How a nanobody meets a methionine sulfoxide reductase, one substitution at a time

The surface that the binder covers is a patch of strands and neighbouring loops on an actinomycete protein, peptide methionine sulfoxide reductase. It offers exposed aromatic rings, a run of threonines, and charged groups of both signs. The binder is a nanobody, numbered straight along its chain. Structures and binding outcomes alike are computed from predicted interfaces; none has been measured.

Target sequence: MGVRSASLSALVERIPEGWTRAIYNGRTYGLARTTRADGKSTTIFAEELGGTDLISANVYLTVAAEHLRACEMPAAKVLAFLRAWTPA
Starting nanobody sequence: QVQLVESGGGLVQAGGSLRLSCAASGRTFIRIYEGWFRQAPGKEREFVAVVAGSRGSTDYAHSVKGRFTISRDNAKNTVYLQMNSLKPEDTAVYYCAVVDLGPYGNAERYWGQGTQVTVSS

A model of the two together, with the target as the first chain:
């Protein structure tokens, strides 16, 4: 299942560069966004504070679109987190 | 592989200060964030402080905010935790942790061996 580029770009832009505390499904996560030096890729990593859940993915910008590549997890899991997290 | 070595722990009276250091060695590709966790006897390991990204954004557990300061020296590949106004409840083994992007595109978590901090009343 693919992710449409305009929607993905908006989801990534919600995340502050660096680290922020996030709430998702009533649990607290540390959410990190790291834009690489080329400006064309972004690493997203979140971990449940006091638990074991992880979100790990990369977002790549191409000429036509941004693409989500989830790391050892379904893309749907990452997208659910990206759509629903709120600032703590 | 990344290796982390903590130092600077010890015994200190309540109200005192300590500075922890975490020296990192080994190959890394992209450092996502680095920070400190602690574990008191009979308790689960808990988050203390983090520094992340090229801009060095920071965050702290509520229990230490205003008393502890995390910083890093990229030239020395070292992260520091300055601990002021220490309380007996800060007594714990303090662990340095880093999360790096691995060679297969997944995040990899590394831990140090821990350094004991004991705050006497």
């Amino acid at each position: 299942m693919g992710v449409r580029s305009a929607s993905l770009s908006a989801l990534v832009e919600r995340i502050p560069e660096g680290w922020t505390r996030a709430i998702y499904n009533g649990r607290t996560y540390g959410l990190a966004r790291t834009t690489r030096a080329d400006g064309k890729s972004t690493t997203i990593f979140a971990e449940e504070l006091g638990g074991t859940d992880l979100i790990s993915a990369n977002v790549y910008l191409t000429v036509a679109a941004e693409h989500l590549r989830a790391c050892e997890m379904p893309a749907a899991k990452v997208l659910a987190f990206l759509r629903a997290w709120t600032p703590a | 592989q990344v290796q982390l070595v903590e130092s600077g722990g010890g015994l200190v009276q309540a109200g005192g200060s300590l500075r922890l250091s975490c020296a990192a060695s080994g190959r890394t590709f992209i450092r996502i964030y680095e920070g400190w966790f602690r574990q008191a006897p009979g308790k689960e390991r808990e988050f203390v402080a983090v520094v992340a990204g090229s801009r060095g954004s920071t965050d702290y557990a509520h229990s230490v905010k205003g008393r502890f300061t995390i910083s890093r020296d990229n030239a020395k590949n070292t992260v520091y935790l300055q601990m002021n106004s220490l309380k007996p409840e800060d007594t714990a083994v303090y662990y340095c942790a880093v999360v790096d992007l691995g060679p297969y595109g997944n995040a990899e978590r590394y831990w140090g061996q821990g350094t004991q901090v004991t705050v006497s009343s």

In the starting model, the target's Trp19 lies against nanobody residues Tyr33, Phe47, Val50, Ala52 and Asp59, while its Phe45 meets Tyr33, Val99 and Ala107. Two salt bridges add charge pairing: nanobody Asp59 with target Arg21, and nanobody Arg109 with target Glu47. The template is the best design so far, and a variant replaces it only when predicted to be better.

1. Problem: What happens with I30R/V99G, which puts a long positive charge in CDR1 and removes a side chain from CDR3?
Solution: The variant underperforms the template in silico, so the template stays. Ile30 only grazes target Thr34, whereas Val99 rests on target Phe45. The variant's own pose is too uncertain to read new contacts. Glycine has no side chain to cover Phe45, which may contribute, but the two effects cannot be separated.

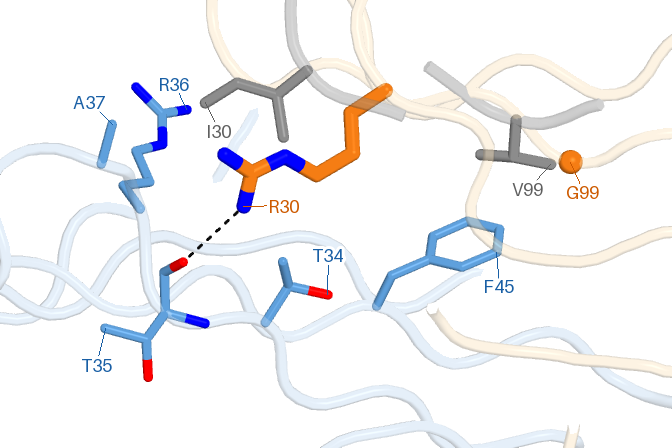
I30R/V99G, with the old side chains in gray, the new ones in orange, and target residues Thr34, Arg36 and Phe45 among those in blue. Only one of the repeated predictions is pictured each time, with dashes for its possible hydrogen bonds; the text follows the consensus of the predictions, so the two can differ.

2. Problem: Can CDR2 take A52R/S57G, a large charged residue in one place and a bare glycine in another?
Solution: This pair is predicted to impair binding, and the template is kept. Ala52 sits against target Trp19, and Ser57 comes only marginally near the same ring. No reliable contacts can be assigned to the replacements. Arginine's bulk may fit poorly where alanine lies close to Trp19, though S57G could also matter.

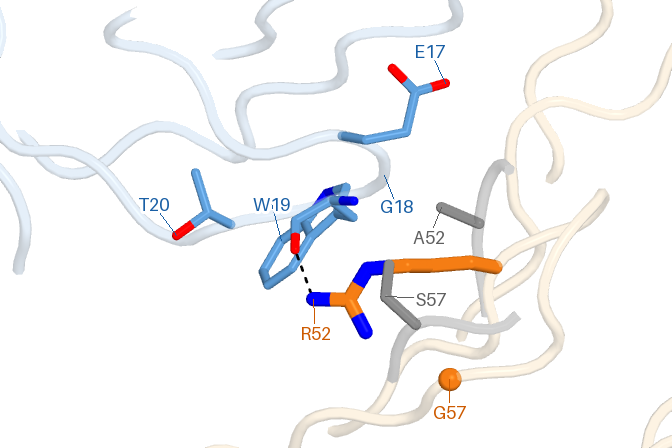
A52R/S57G beside target residues Glu17, Gly18 and Trp19.

3. Problem: Does the side chain of Asn106, in CDR3, matter enough for N106G to change the outcome?
Solution: The substitution is predicted to be neutral, and the template does not change. Asn106 has just a slight contact with target Cys71; Gly106 has similarly slight ones with Asn58 and Cys71. With so little contact at stake in this model, a small effect is plausible.

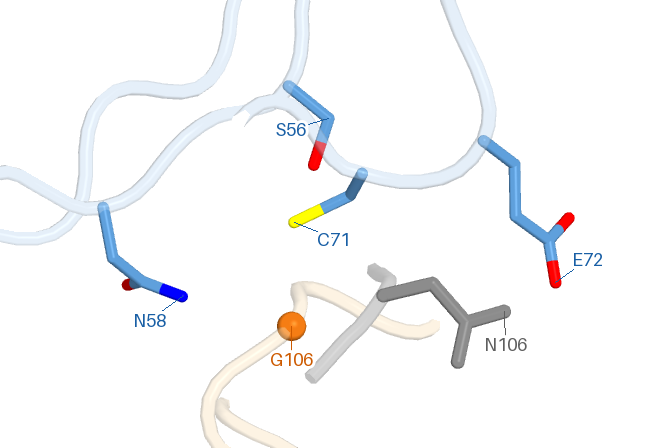
N106G near target residues Asn58 and Cys71.

4. Problem: How does the interface respond to I32W/V50F/A52G/D59E, which enlarges two hydrophobic residues, trims a third and lengthens an acid?
Solution: A large predicted loss follows, leaving the template in place. In the template, Ile32 (CDR1) lightly touches target Ala32, Thr34 and Thr43. The CDR2 residues Val50, Ala52 and Asp59 all lie on Trp19, and Asp59 also pairs with Arg21. The new arrangement is not predicted with confidence. Changing the size of several neighbouring side chains may upset their fit around Trp19, but no single edit can be blamed.

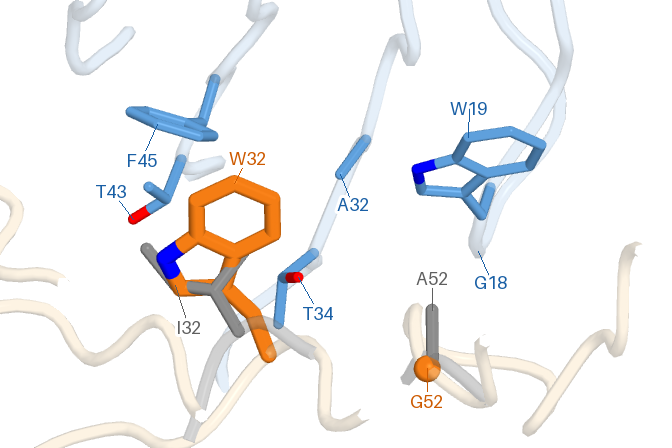
I32W and A52G, laid onto the earlier design's pose, near target residues Trp19, Thr34, Thr43 and Phe45.

5. Problem: Is a flat aromatic ring a fair exchange for a branched aliphatic chain in CDR1, as in I32F?
Solution: The variant performs about level with the template in silico and is not carried forward. Ile32 makes only light contacts with target Ala32, Thr34 and Thr43, while Phe32 lies firmly against Thr34, Thr43 and Phe45. Both side chains are hydrophobic, which may be why the exchange is tolerated; the added contact brings no predicted gain.

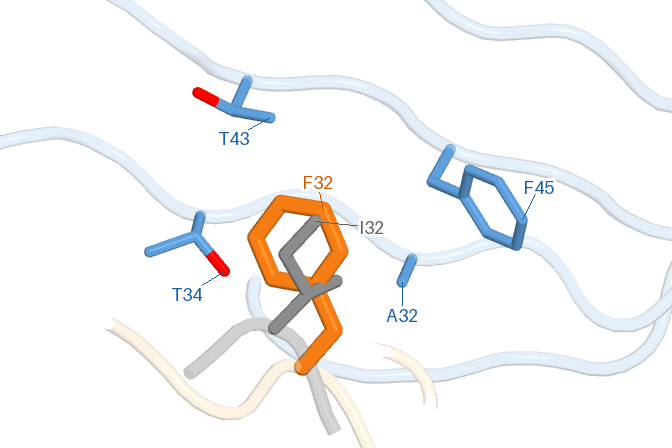
I32F beside target residues Thr34, Thr43 and Phe45.

6. Problem: What does I30T/I32T/Y33L/A52V do, with three changes in CDR1 and one in CDR2?
Solution: It is predicted to be deleterious, so the template remains. The residue with most to lose is Tyr33, which covers target Trp19 and Phe45 and hydrogen-bonds to Glu47. Ala52 also lies on Trp19, while Ile30 and Ile32 contribute lighter contacts. The variant's pose is unclear. Leucine lacks both the ring and the hydroxyl of tyrosine, a likely but unproven part of the loss.

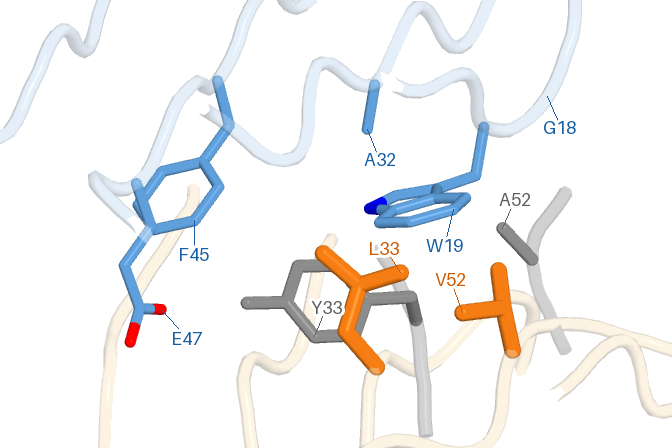
Y33L and A52V near target residues Trp19, Phe45 and Glu47.

7. Problem: What if position 30 in CDR1 carries a long, polar, uncharged side chain, through I30Q?
Solution: The substitution is predicted to improve binding, and the variant becomes the template. Where Ile30 barely reaches target Thr34, Gln30 lies along Thr34 and Arg36, and its side chain hydrogen-bonds to the backbone of Thr35 and Ala37. Elsewhere, nanobody Asn106 settles against Cys71. The amide's ability to hydrogen-bond probably suits this polar stretch better than isoleucine does.

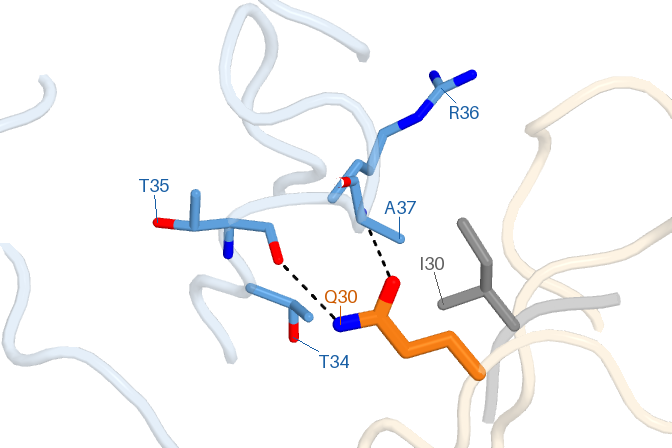
I30Q beside target residues Thr34, Thr35, Arg36 and Ala37.

8. Problem: Does one extra carbon in CDR3, introduced by V99I, improve the cover over target Phe45?
Solution: The predicted effect is neutral, and the Gln30 template stays. Val99 and Ile99 both rest on Phe45, and nanobody Ile32 gains contact with Thr43. The two side chains are similar in shape and greasiness, which fits the unchanged outcome.

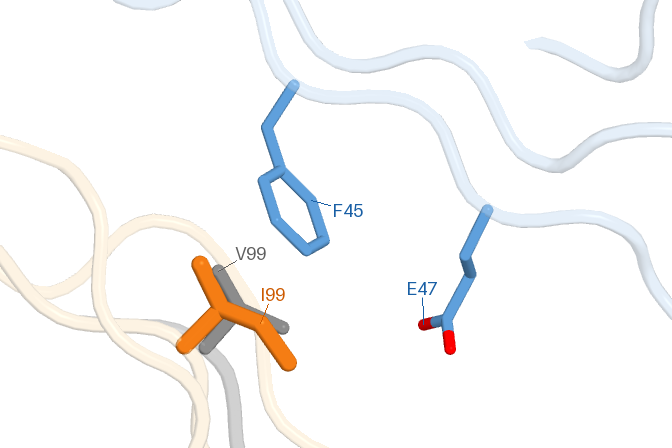
V99I beside target residues Phe45 and Glu47.

9. Problem: Can two small CDR3 residues be enlarged together, as G105Q/A107M?
Solution: The variant falls far below the template in silico and is set aside. Gly105 makes backbone hydrogen bonds to target Arg36 and Asn58. Gln105 keeps only the one to Asn58, while adding contact with Arg36 and Tyr60 and a hydrogen bond to Tyr60. Met107 still covers Phe45 and reaches Thr43, but Asn106 loses Cys71. The added bulk may disturb the loop; more contact does not mean a better prediction, and the pair leaves the cause unresolved.

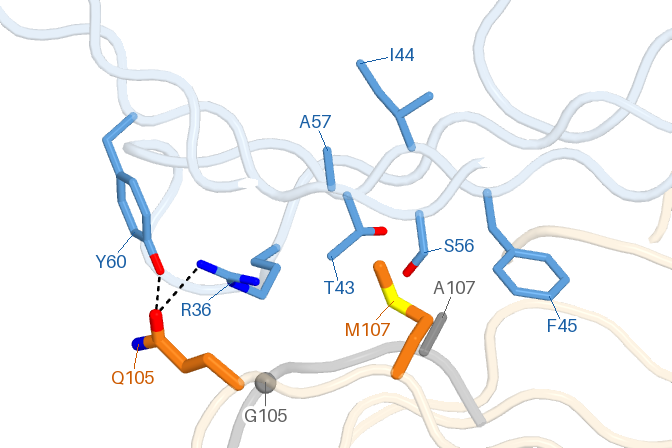
G105Q/A107M near target residues Arg36, Thr43, Phe45 and Tyr60.

10. Problem: How does the interface take I32F/V99R/A107S/R109F, which alters CDR1 and three CDR3 positions?
Solution: Binding is predicted to be greatly impaired, and the template holds. Ile32 lies on target Thr34, Val99 and Ala107 cover Phe45, and Arg109 forms a salt bridge with Glu47. None of the replacements has a dependable modelled position. Phenylalanine cannot replace arginine's charge pairing, which may hurt, but the four edits are not separated.

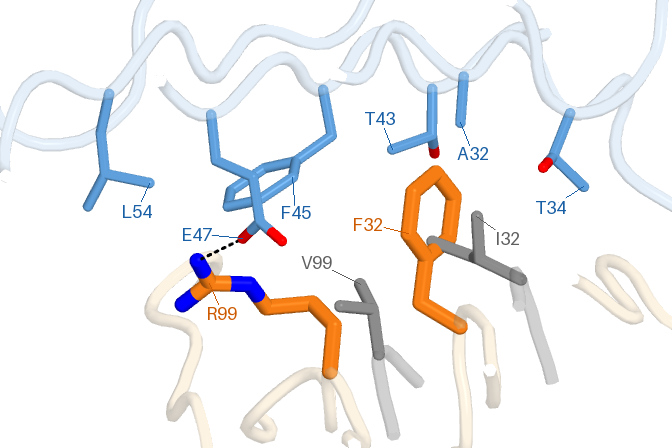
I32F and V99R near target residues Thr34, Thr43, Phe45 and Glu47.

11. Problem: Can CDR3 exchange a charge for a ring with a hydroxyl, while losing a proline, in P103G/R109Y?
Solution: The pair outperforms the template in silico and replaces it. Arg109 has a salt bridge with target Glu47; Tyr109 gives that up but hydrogen-bonds to Glu47 and also covers Phe45. Position 103 has no steady target contact before or after. Nearby, Ile32 gains Thr43, Phe37 gains Glu47, and Asn106 hydrogen-bonds to Asn58. Tyrosine's mix of aromatic and polar character plausibly suits this spot, although P103G may share the credit.

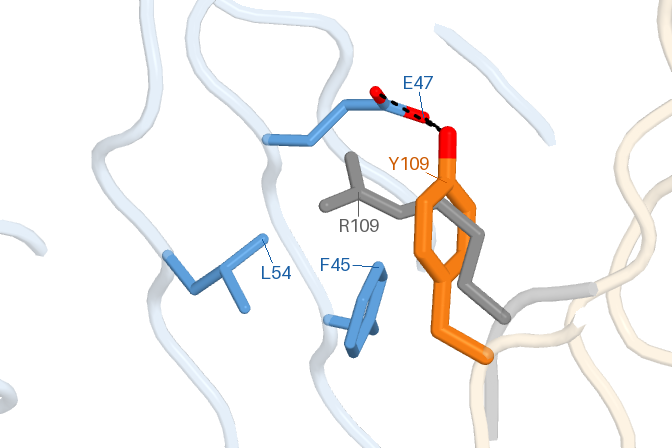
R109Y beside target residues Phe45, Glu47 and Leu54.

12. Problem: What follows from L101I/G102N, which reshapes one hydrophobic CDR3 residue and gives its neighbour a polar side chain?
Solution: This combination is predicted to be beneficial and is carried forward as the template. Leu101 touches target Arg36 and Thr43, whereas Ile101 keeps only Arg36 in this model. Asn102, like Gly102, has no steady target contact, and Gln30 regains contact with Arg36. These small shifts do not explain the gain, nor show which edit brings it.

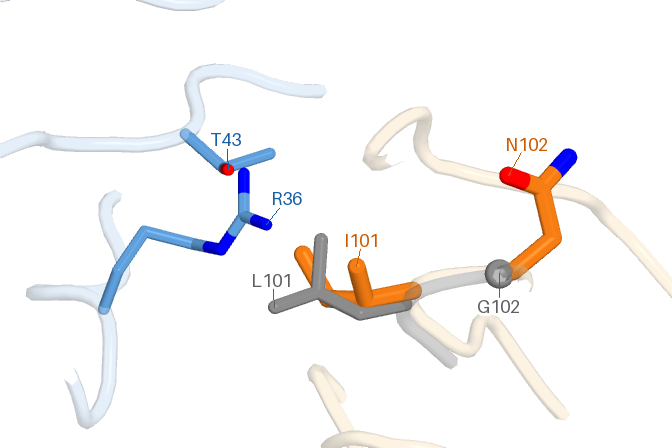
L101I/G102N near target residues Arg36 and Thr43.

13. Problem: Is the acidic side chain of Glu108, in CDR3, dispensable, as E108G would test?
Solution: Its removal alone is predicted to be strongly deleterious, and the template is retained. Neither Glu108 nor Gly108 steadily touches the target. Tyr109 gains contact with target Leu54, but Ala52 loses Gly18 and Asp59 loses a hydrogen bond to Trp19. An indirect effect is possible, but the contacts do not establish one.

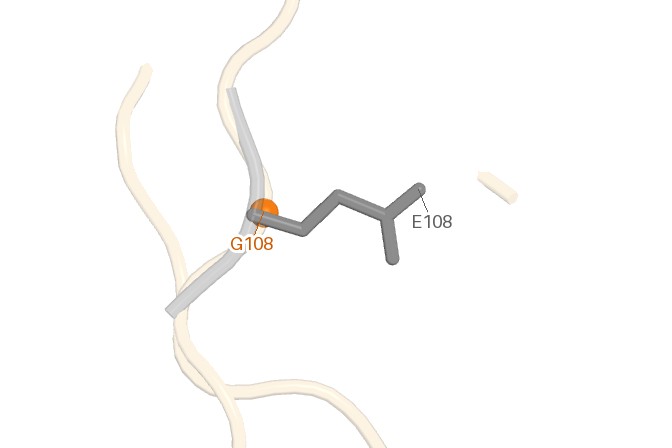
E108G, with no target residue close enough to be drawn.

14. Problem: What does E34M do in CDR1, where a negative charge gives way to a flexible hydrophobic chain?
Solution: The variant is far worse than the template by prediction and goes no further. Position 34 has no steady target contact with either residue. Phe47 loses target Arg21 and Ala52 loses Gly18, modest changes that do not account for so large a drop.

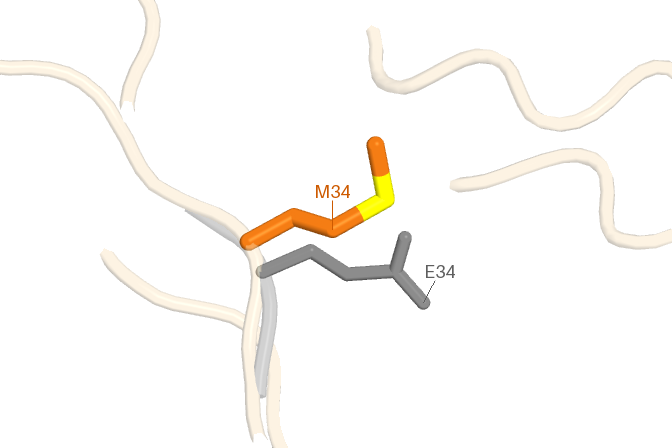
E34M, with no target residue close enough to be drawn.

15. Problem: Can Gly105 in CDR3 accept an aromatic side chain, as in G105F?
Solution: A large predicted loss results, and the template is unchanged. Gly105 makes backbone hydrogen bonds to target Arg36 and Asn58, while the position of Phe105 is not reliably modelled. The ring's bulk may be hard to accommodate where the backbone comes this close to the target.

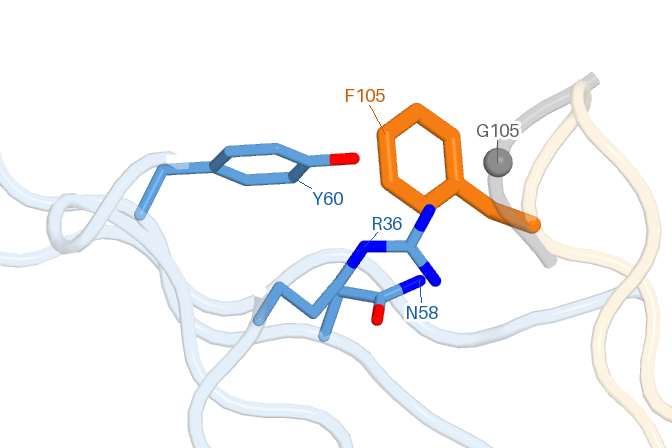
G105F near target residues Arg36, Asn58 and Tyr60.

16. Problem: How much rests on Tyr33 in CDR1 when Y33L is made alone?
Solution: Much does, by prediction: the variant underperforms the template by a wide margin and is dropped. Tyr33 covers target Trp19, Ala32 and Phe45 and hydrogen-bonds to Glu47. Leu33 has no trustworthy pose. It is greasy but has neither ring nor hydroxyl, the likeliest reason for the loss.

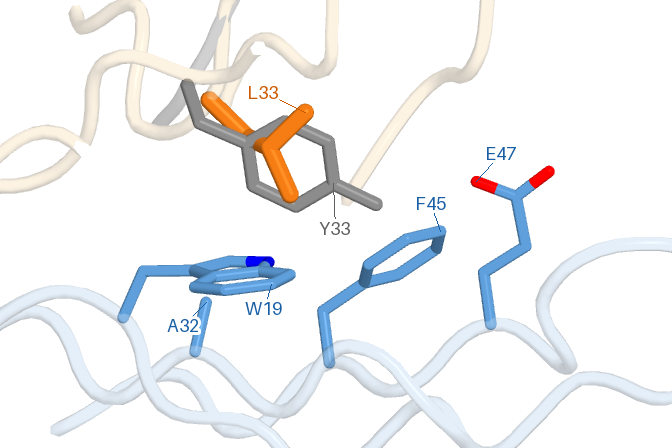
Y33L beside target residues Trp19, Phe45 and Glu47.

17. Problem: What happens when E34M and E108G are combined with two CDR2 changes, in E34M/G53W/S57T/E108G?
Solution: The set is predicted to improve binding and becomes the template. None of the four positions gains a firm target contact; Thr57 merely skims Glu17 and Trp19. Instead, Ser54 contacts and hydrogen-bonds to target Glu17, and Arg55 also reaches it. Against this, Phe37 loses Leu49, Phe47 loses Arg21, and Ala52 loses Trp19. The new polar contacts may help, but why E34M and E108G are acceptable here remains unexplained.

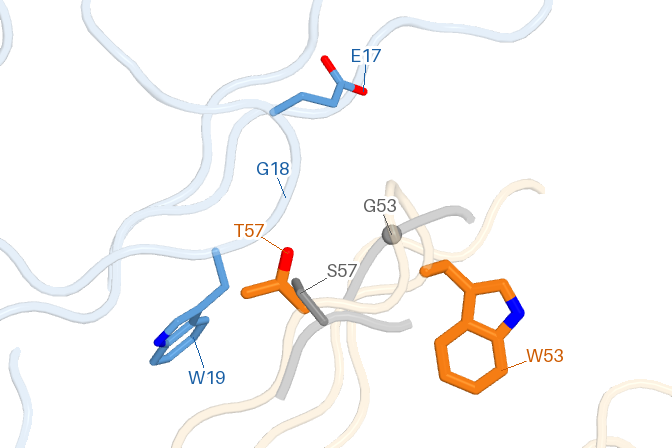
G53W and S57T near target residues Glu17, Gly18 and Trp19.

18. Problem: Can the interface absorb I32N/S54R/V99I/Y104N, spread over all three CDRs?
Solution: The variant is predicted to be highly deleterious, so the template stands. Ile32 lies on target Thr34 and Thr43, Ser54 hydrogen-bonds to Glu17, Val99 covers Phe45, and Tyr104 slightly touches Arg69. The replacements cannot be placed confidently. Polar asparagine may suit the hydrophobic role of Ile32 poorly, but the combination hides each edit's share.

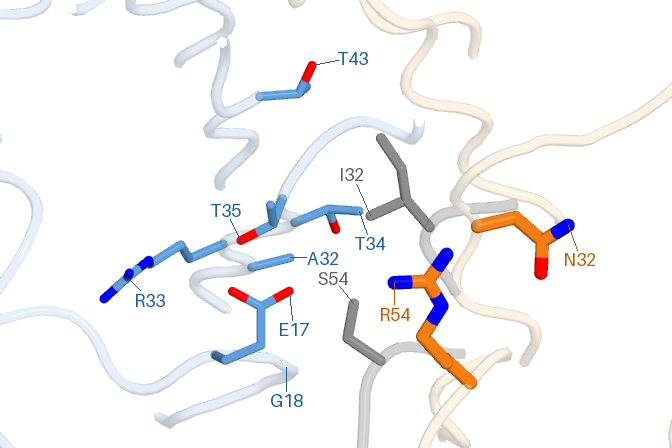
I32N and S54R, laid onto the earlier design's pose, near target residues Glu17, Thr34 and Thr43.

The overall best is therefore the variant from paragraph 17, predicted to be far better than the start. It carries I30Q/E34M/G53W/S57T/L101I/G102N/P103G/E108G/R109Y.

Final nanobody sequence: QVQLVESGGGLVQAGGSLRLSCAASGRTFQRIYMGWFRQAPGKEREFVAVVAWSRGTTDYAHSVKGRFTISRDNAKNTVYLQMNSLKPEDTAVYYCAVVDINGYGNAGYYWGQGTQVTVSS

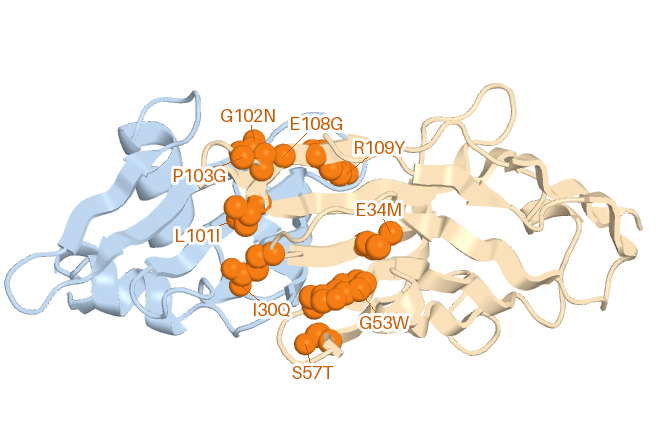
The whole final complex, with the target in pale blue, the nanobody in pale orange, and the side chains that differ from the start as orange spheres.

What does this target want from a binder? The predictions favor tyrosine at position 33, where a ring meets Trp19 and Phe45 and a hydroxyl can serve Glu47; leucine alone costs heavily. They favor glutamine at 30, long and polar without charge, facing Thr34 to Ala37. Position 32 suits a hydrophobic side chain: isoleucine and phenylalanine are equivalent when exchanged alone, while polar replacements appear only in losing combinations.

Over Phe45, valine or isoleucine works at 99, and small Ala107 is the safer choice. Tyrosine at 109 looks favorable beside Phe45 and Glu47, though it arrives with P103G. Glycine at 105 is best kept, since phenylalanine alone is strongly unfavorable. Near Trp19 and Gly18, small Ala52 is prudent, but its replacements are never tested alone. Asp59 is worth keeping for its pairing with Arg21, and Ser54 for Glu17, with the same caution.

Avoid judging a residue by target contact alone. E34M and E108G each fail by themselves, yet both belong to the final set. Whether this design binds in reality remains unknown.